# Oily patches and charged neighbours: a minibinder for Rrp40

A protein surface that mixes hydrophobic and charged side chains poses a chemical problem: a binder must cover the oily parts without burying a charge that has no partner. Here a 75-residue helical minibinder faces such a site on ribosomal RNA-processing protein 40 (Rrp40) from Agaricomycetes incertae sedis. All structures and binding effects described here are computed, not measured.

Target sequence: MSAGREPRDFRVSTNLNRPRPLTFVSSIVGSRHRNHRIGKCGGFVCVIDKLALFASVYYCSNRILTMENTLVLPGDTLPGTALTGTSIKLGPGLQQSRGGNSSGTLSVSAVSPGTLRHTTKGNKWWIDRRANRYSPAAQESVIGYVTHRSQDMYRVDIGSAHPATLDTLAFEGATKRNKPNLKVGAIVYARVSLAHKDMEPELECFDAATHKADGFGELKDGYIVSCNLATCRALLDRNHYLLPLVGARVPLEIAIGLNGRIWVSSDTPHNTVLIARCIQLFDEDDTSESDMRSFINDLLSSR

Starting binder: SSPREEMTQEFIDFFKDVLREYGHLFSRRDRRIMRRNLRQAERALRDGNYRRAMHRLFLVYMIVIRMLEEVAANQ

Modelled complex:
Amino acid sequence: MSAGREPRDFRVSTNLNRPRPLTFVSSIVGSRHRNHRIGKCGGFVCVIDKLALFASVYYCSNRILTMENTLVLPGDTLPGTALTGTSIKLGPGLQQSRGGNSSGTLSVSAVSPGTLRHTTKGNKWWIDRRANRYSPAAQESVIGYVTHRSQDMYRVDIGSAHPATLDTLAFEGATKRNKPNLKVGAIVYARVSLAHKDMEPELECFDAATHKADGFGELKDGYIVSCNLATCRALLDRNHYLLPLVGARVPLEIAIGLNGRIWVSSDTPHNTVLIARCIQLFDEDDTSESDMRSFINDLLSSR
Amino acid sequence: SSPREEMTQEFIDFFKDVLREYGHLFSRRDRRIMRRNLRQAERALRDGNYRRAMHRLFLVYMIVIRMLEEVAANQ
Repeated sequence: MSAGREPRDFRVSTNLNRPRPLTFVSSIVGSRHRNHRIGKCGGFVCVIDKLALFASVYYCSNRILTMENTLVLPGDTLPGTALTGTSIKLGPGLQQSRGGNSSGTLSVSAVSPGTLRHTTKGNKWWIDRRANRYSPAAQESVIGYVTHRSQDMYRVDIGSAHPATLDTLAFEGATKRNKPNLKVGAIVYARVSLAHKDMEPELECFDAATHKADGFGELKDGYIVSCNLATCRALLDRNHYLLPLVGARVPLEIAIGLNGRIWVSSDTPHNTVLIARCIQLFDEDDTSESDMRSFINDLLSSR
Repeated sequence: SSPREEMTQEFIDFFKDVLREYGHLFSRRDRRIMRRNLRQAERALRDGNYRRAMHRLFLVYMIVIRMLEEVAANQ
């Protein structure tokens, strides 16, 4: 498999002329004044408003919804309301902050960087340092986003302790007069070319042996799923069931970063979100093939 | 209960109300899928798995969106 173990594009012929939920929802959210004026179906106005709220929560602020599986940094506080009213257990990386009172509303603070985790059994919260902090290793494919650009290089966040650097010439065919023009916020698929314990990692957007882009470079119009490393490694396994199962039903383009980031894209934004949800379900629950097949069937039937 | 739990329950209740009030606008197959995923969302919420509950509600959301698109197309 080439860089990132991109799966084959599986094309599923369906009626794609129907408006997609994501596109329809964006139109609804952007035209709330029009929905109020339509009054002819009063119940539909209330329904449309609530659907817009659901979409806002689900698409635009999904990581705020759970607080679980979100990146936290030392000093970050967690909402006290999420942690009150029940017996809680705090694992590694978290401590209660002095809030001036001893009620269940005291703040919980991160003292280590990592991914916030929670289990329902025992109501335990902790920081998973391995799953969140990427330790760069040479020749691993990663997904990052440009945080700063200069004349000669990009600074790229890959989830490591130090930001990575990406030379503007580290692209197929790049020259001093024909450089890529990545903007801040651009998503890139790149290979770690240099990794040392205490140095900023270096990235390249070409294959080391062929100097061809081979899928590296800017990723456009897709969706980024944050997953634990075990999920990323499982999806790189050619024998794993998930990508062939999903790709048999909808067109699938994927780039897998060993830094816990997966980019997905499809022929429509709607199908892209469907793919992302399947991956998220597997990441959270290690979902069996039969359960995933049922979920996918329900997803596609609800189109 | 937490604000996240309350919000998730409100969405579950909302979709149940849509199914109850507008069930005649959905096919028998769609109603079956909605009921199944609403039950699974409730189960996930009781287990404290809010993300799983929201994924189940997303399936119901898409069915409701499709119904609204069909109603709009028929004018």

Each round mutates the running best and is compared with it.

## The first and third helices

Round 1: what happens with R to M at position 51 and I to L at position 63? In the binder's third helix, R51 forms a salt bridge with target E284, while I63 grazes target S302.

Result: The pair is predicted to be tolerated, and the running best stays. M51 and L63 lie against the same partners, but the salt bridge goes, as does binder R66's hydrogen bond to the target S302 backbone. Neither seems essential.

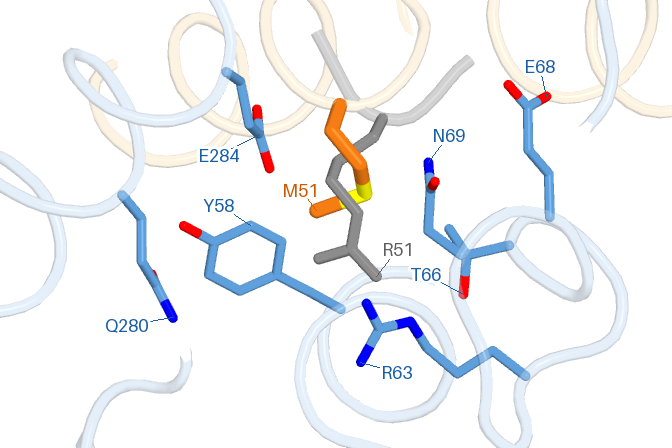
R to M at position 51 near target E284, with the old side chain gray, the new one orange and target residues blue. Only one of the repeated predictions is pictured each time, with dashes for its possible hydrogen bonds; a bond that most other predictions lack is treated as absent in the text.

Round 2: what about F to T at position 11 with L to D at position 59? First-helix F11 rests on target K50, L53, F54 and V57; third-helix L59 meets target F295, D298 and L299.

Result: The design ranks worse and cannot be placed reliably. Shrinking F11 and putting a carboxylate near target D298 are both plausible causes.

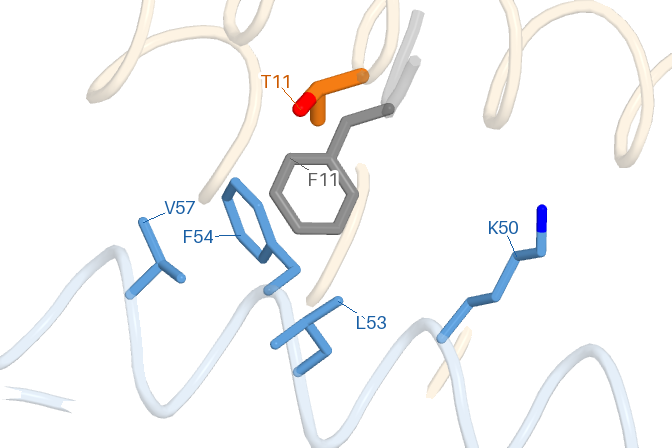
F to T at position 11, with target K50, L53, F54 and V57.

Round 3: how does L to Y at position 59 fare alone? It puts a phenol where leucine meets target F295, D298 and L299.

Result: The ranking hardly moves, so leucine stays. The binder shifts, Y59 only brushes target D9, and the second helix loses contacts with target D298 and S301. A similar rank can hide a different pose.

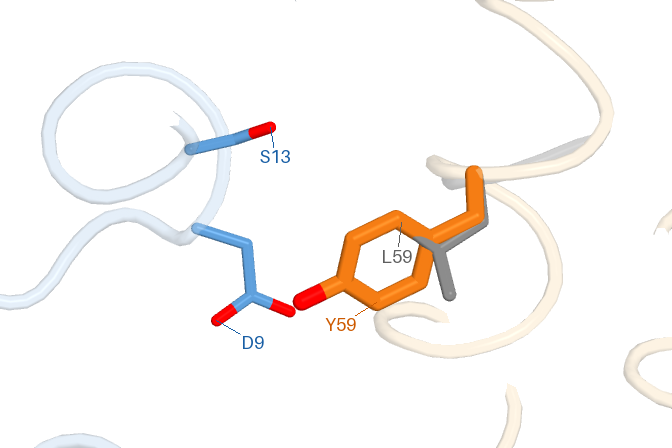
L to Y at position 59, with the old binder overlaid on the new pose and target D9 and S13 drawn.

Round 4: what follows from R to Q at position 4 and E to A at position 69? Binder R4 has no consistent partner, and E69 leans on target F24.

Result: The predicted effect is neutral, and neither mutation is kept. Q4 reaches target L65 and M67, while A69 skims target I28. Gains and losses may cancel.

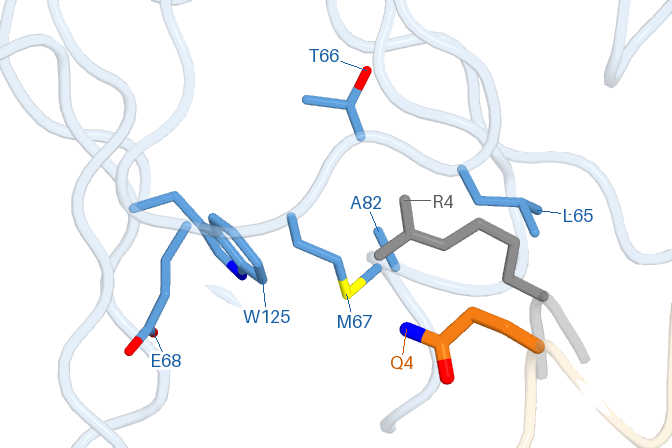
R to Q at position 4, with target residues including L65 and M67.

Round 5: and E to Q at position 69 alone? This removes the charge from the side chain beside target F24.

Result: It ranks about level and is not adopted. The pose is uncertain, so contacts offer no explanation.

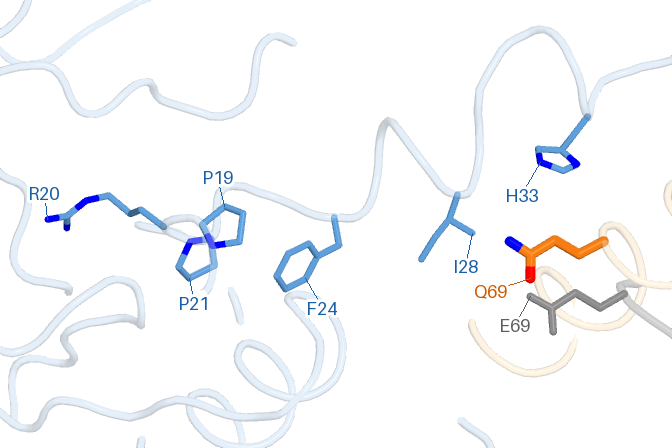
E to Q at position 69, with target residues including F24 and I28.

Round 6: what does F to M at position 11 do? A flexible hydrophobic chain replaces the ring lying on target K50, L53, F54 and V57.

Result: This single mutation is predicted to be damaging, and no dependable pose emerges. Hydrophobicity alone seems insufficient; the ring's broad, rigid face probably matters.

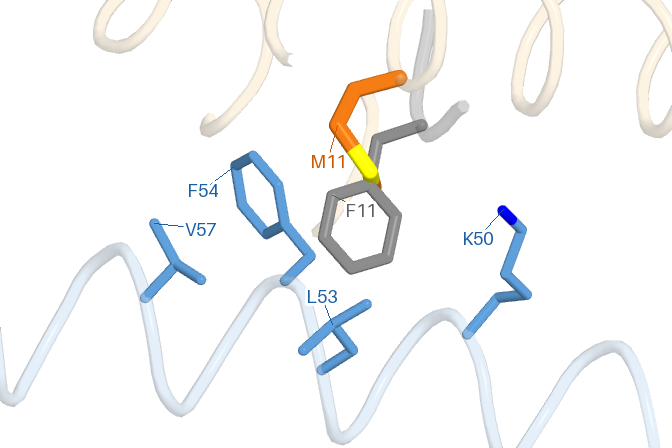
F to M at position 11, with target K50, L53, F54 and V57.

Round 7: how about F to Q at position 11 with L to Y at position 57? Binder F11 and L57 both touch target F54.

Result: The variant ranks worse, with its placement unresolved. Y57 may contribute, but every variant lacking F11 has fallen behind, consistent with a need for the ring.

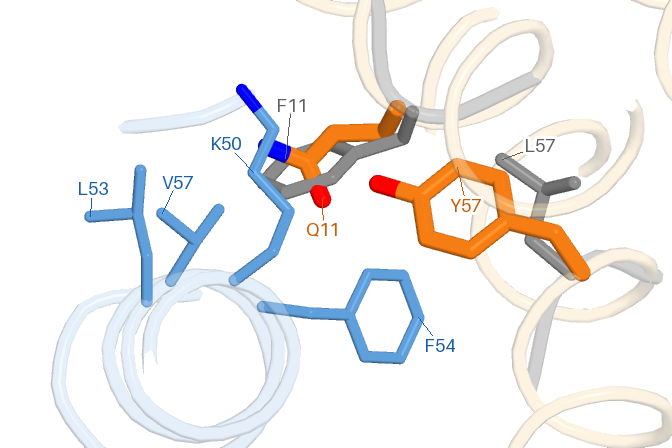
F to Q at position 11 and L to Y at position 57, overlaid on the earlier pose, with target K50, L53, F54 and V57.

## Along the target's C-terminal helices

Round 8: what comes of I to L at position 33 and L to I at position 59? Second-helix I33 touches target D298, and L59 sits against target F295, D298 and L299.

Result: The predicted effect is positive, giving a new running best. The pose shifts: I59 keeps the same partners, L33 adds target S301, and binder N49 hydrogen-bonds to target D285. Both mutations change only branching, which suggests a better fit, though neither can be credited alone.

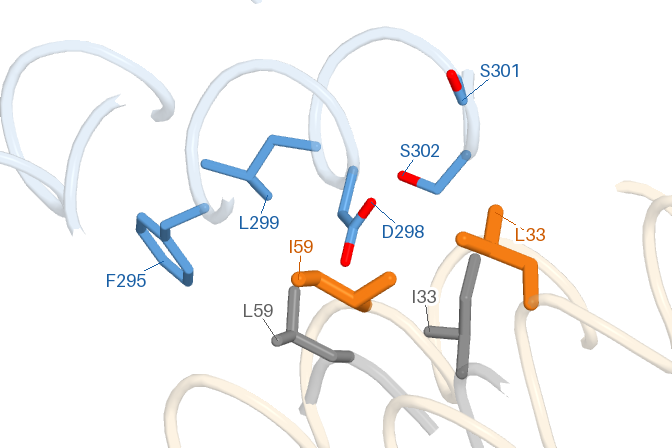
L to I at position 59 and I to L at position 33, with target F295, D298, L299, S301 and S302.

Round 9: what about H to D at position 55 and L to I at position 68? Binder H55 hydrogen-bonds to target Y58 and E284 and touches L281 and F295; binder L68 meets target F44.

Result: The pair ranks worse. D55 gains a salt bridge with target R277, but the binder shifts, loses its links to target D285 and brings its own R51 near R277. I68 makes only glancing contacts. The new ion pair apparently cannot offset the disruption.

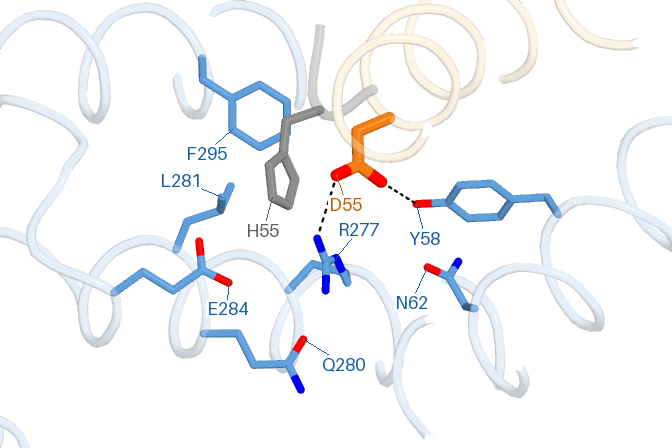
H to D at position 55, with target residues including Y58, R277, E284 and F295.

Round 10: how do Q to L at position 40 and R to Y at position 52 fare? Binder Q40 has no regular partner; R52 touches target L281 and pairs with D285.

Result: Together they are predicted to be advantageous, and both carry forward. Y52 lies against target D291, L40 lightly touches target S294 and D298, and binder R36 and R56 gain hydrogen bonds to S294. Closer seating along this helix may outweigh the lost salt bridge.

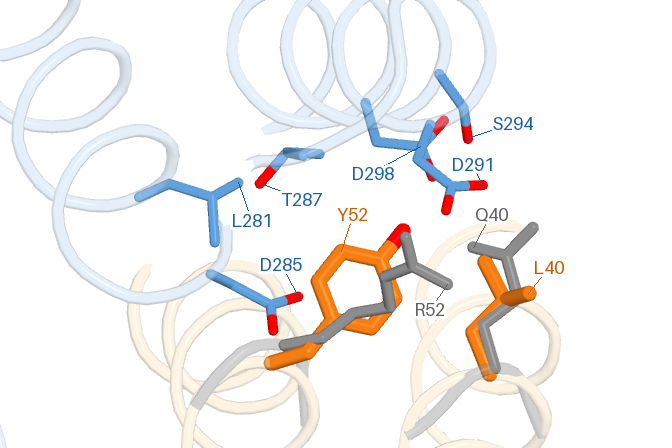
R to Y at position 52 and Q to L at position 40, with target residues including D285, D291 and S294.

## Across the third helix's contact face

Round 11: what does V to T at position 64 change? Binder V64 rests against target L51.

Result: The mutation is predicted to be tolerated, but valine stays. T64 keeps the contact, probably because threonine has nearly the same shape.

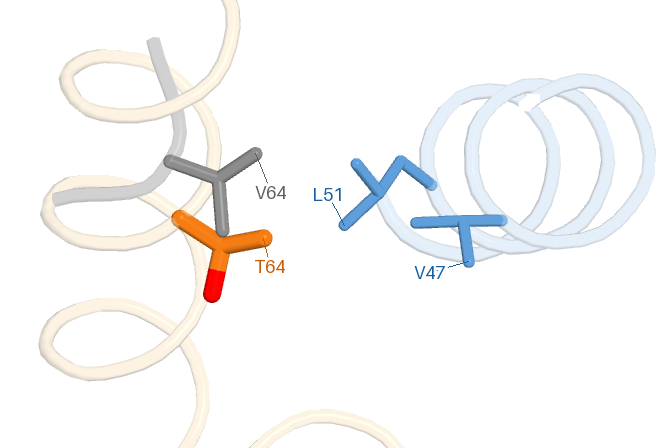
V to T at position 64, with target V47 and L51.

Round 12: what happens with F to I at position 15 and H to W at position 55? Binder F15 touches target L51 and F54. H55 hydrogen-bonds to target Y58 and contacts L281 and F295.

Result: This design ranks better and becomes the running best. W55 spans target R277, Q280, L281, E284 and F295, hydrogen-bonding to E284. I15 has no lasting contact, and binder F11 moves toward target Y58. The indole's broad face and NH donor offer a likely explanation, although the smaller residue at 15 could also help.

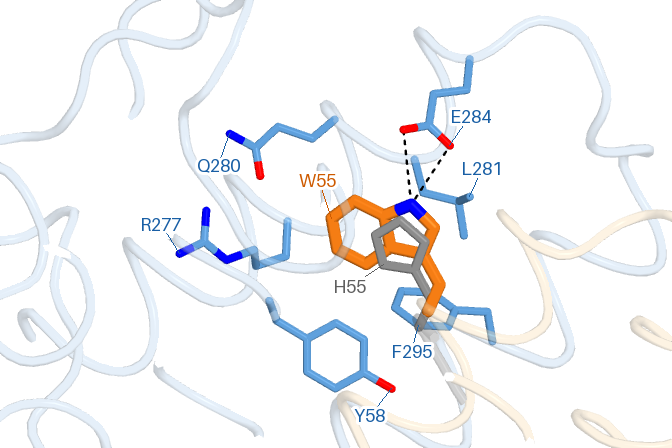
H to W at position 55, with target Y58, R277, Q280, L281, E284 and F295.

Round 13: what about T to I at position 8 and I to F at position 59? Binder T8 brushes target Y58, while I59 contacts target F295, D298 and L299.

Result: The variant ranks far worse, with no trustworthy pose. A ring at 59 may not fit this arrangement, since the tolerated tyrosine in round 3 came with a shifted binder. I8 could also be responsible.

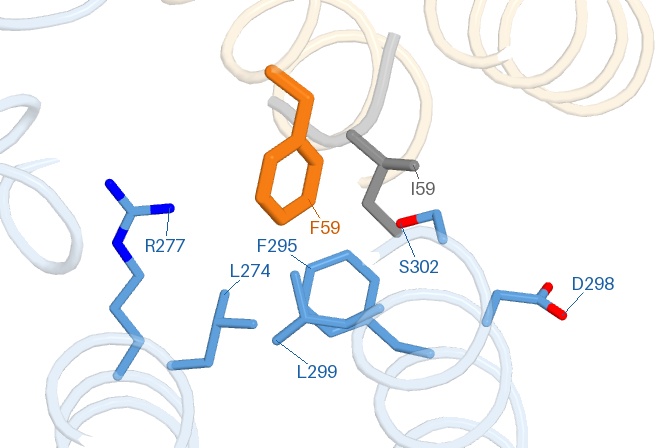
I to F at position 59, with target residues including F295, D298 and L299.

Round 14: what does F to Y at position 58 do? It adds a hydroxyl to the binder ring touching target R277 and L299.

Result: The predicted effect is positive, and the mutation is kept. Binder Y58 retains both partners, adds target Y59 and hydrogen-bonds to R277. Made alone, this mutation earns the credit, probably by adding a polar contact while preserving the ring's packing.

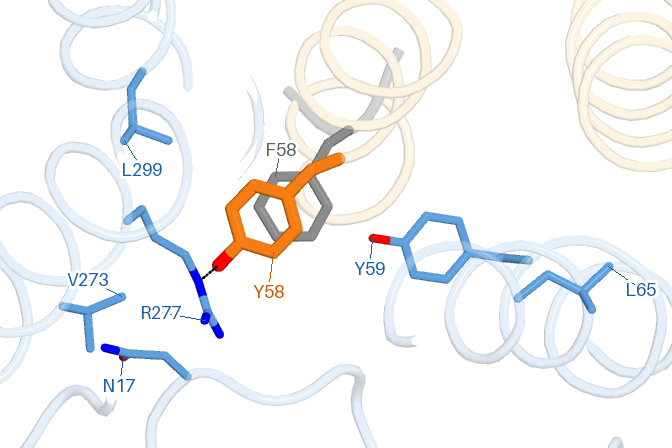
F to Y at position 58, with target residues including Y59, R277 and L299.

## The second helix, the loop and the third helix's far end

Round 15: how do L to S at position 33 and V to D at position 71 fare? Binder L33 covers target D298, S301 and S302, and V71 touches target F44.

Result: The pair is predicted to be damaging. S33 hydrogen-bonds to target S302 and D71 pairs with target R32, but binder N37 loses hold of target D298. The new polar links probably fail to repay the lost packing.

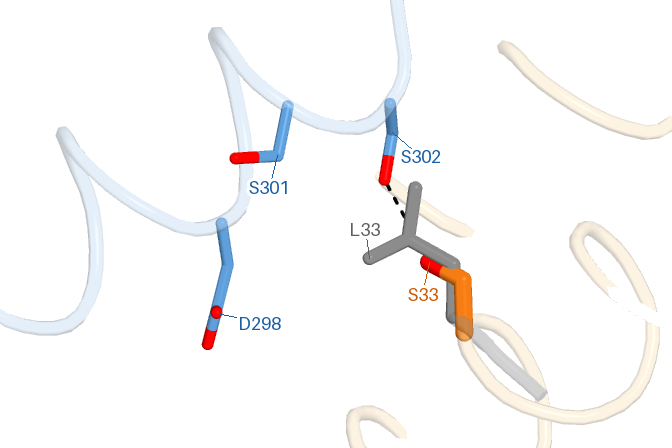
L to S at position 33, with target D298, S301 and S302.

Round 16: what follows from R to E at position 29 and N to R at position 49? Binder R29 hydrogen-bonds to the backbone of target S301 and R303; loop residue N49 bonds to target D285.

Result: The ranking is essentially unchanged, and the running best stands. E29 finds no stable partner, while R49 forms salt bridges with target D285 and D291. One may offset the other.

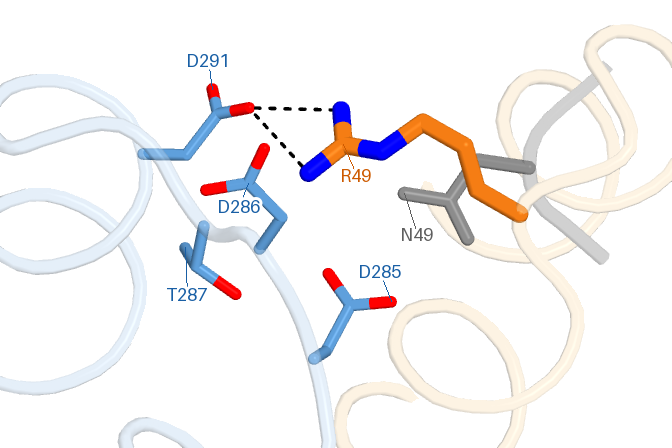
N to R at position 49, with target D285, D286, T287 and D291.

Round 17: what about L to I at position 40 and Y to F at position 61? Binder L40 skims target S294 and D298, and Y61 lies on target A55 and Y59.

Result: The predicted effect is neutral, so neither is adopted. I40 stays peripheral, and F61 keeps its partners while adding target Y58. The hydroxyl at 61 appears dispensable.

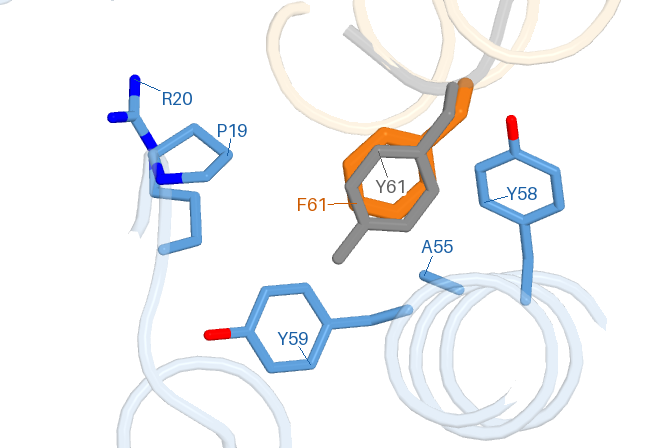
Y to F at position 61, with target residues including A55, Y58 and Y59.

## What this target wants

The overall best is the round 14 design, which ranks far better than the start and has a confidently predicted interface. It differs by I15, L33, L40, Y52, W55, Y58 and I59.

Final binder: SSPREEMTQEFIDFIKDVLREYGHLFSRRDRRLMRRNLRLAERALRDGNYRYAMWRLYIVYMIVIRMLEEVAANQ

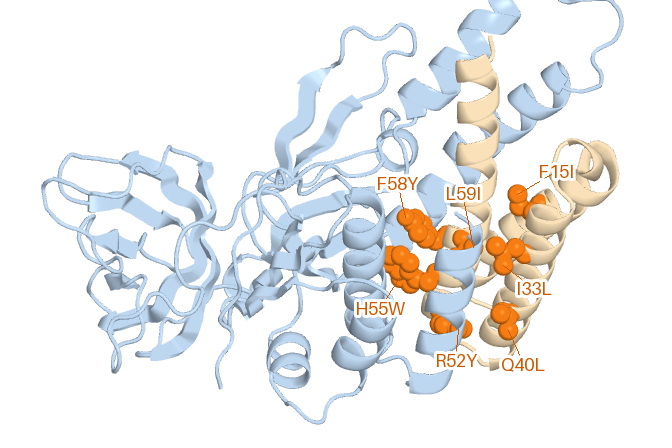
The final complex, with the target pale blue, the binder pale orange and side chains that differ from the start as orange spheres.

The predictions favor aromatic rings at the heart of the binder's interface: F11 against target F54 and Y59, W55 between target R277, E284 and F295, and Y58 hydrogen-bonded to target R277. Along the target's C-terminal helix, they favor aliphatic L33 and I59 with Y52, supported by binder R36, N37 and R56 bonding to target S294 or D298. Binder F11 and Y58 have the most direct evidence; the mutations at 33, 52, 55 and 59 were kept as members of pairs. Binder positions 61 and 64 appear to accept similarly shaped substitutes.

The predictions argue against removing the ring at 11 and, less firmly, against aspartate at 55 or 59, phenylalanine at 59, and small polar residues at 33 and 71. No variant improves its rank by adding a salt bridge at the mutated position. The modelled preference is for side chains that preserve packing and, where a polar partner is near, add a hydrogen bond.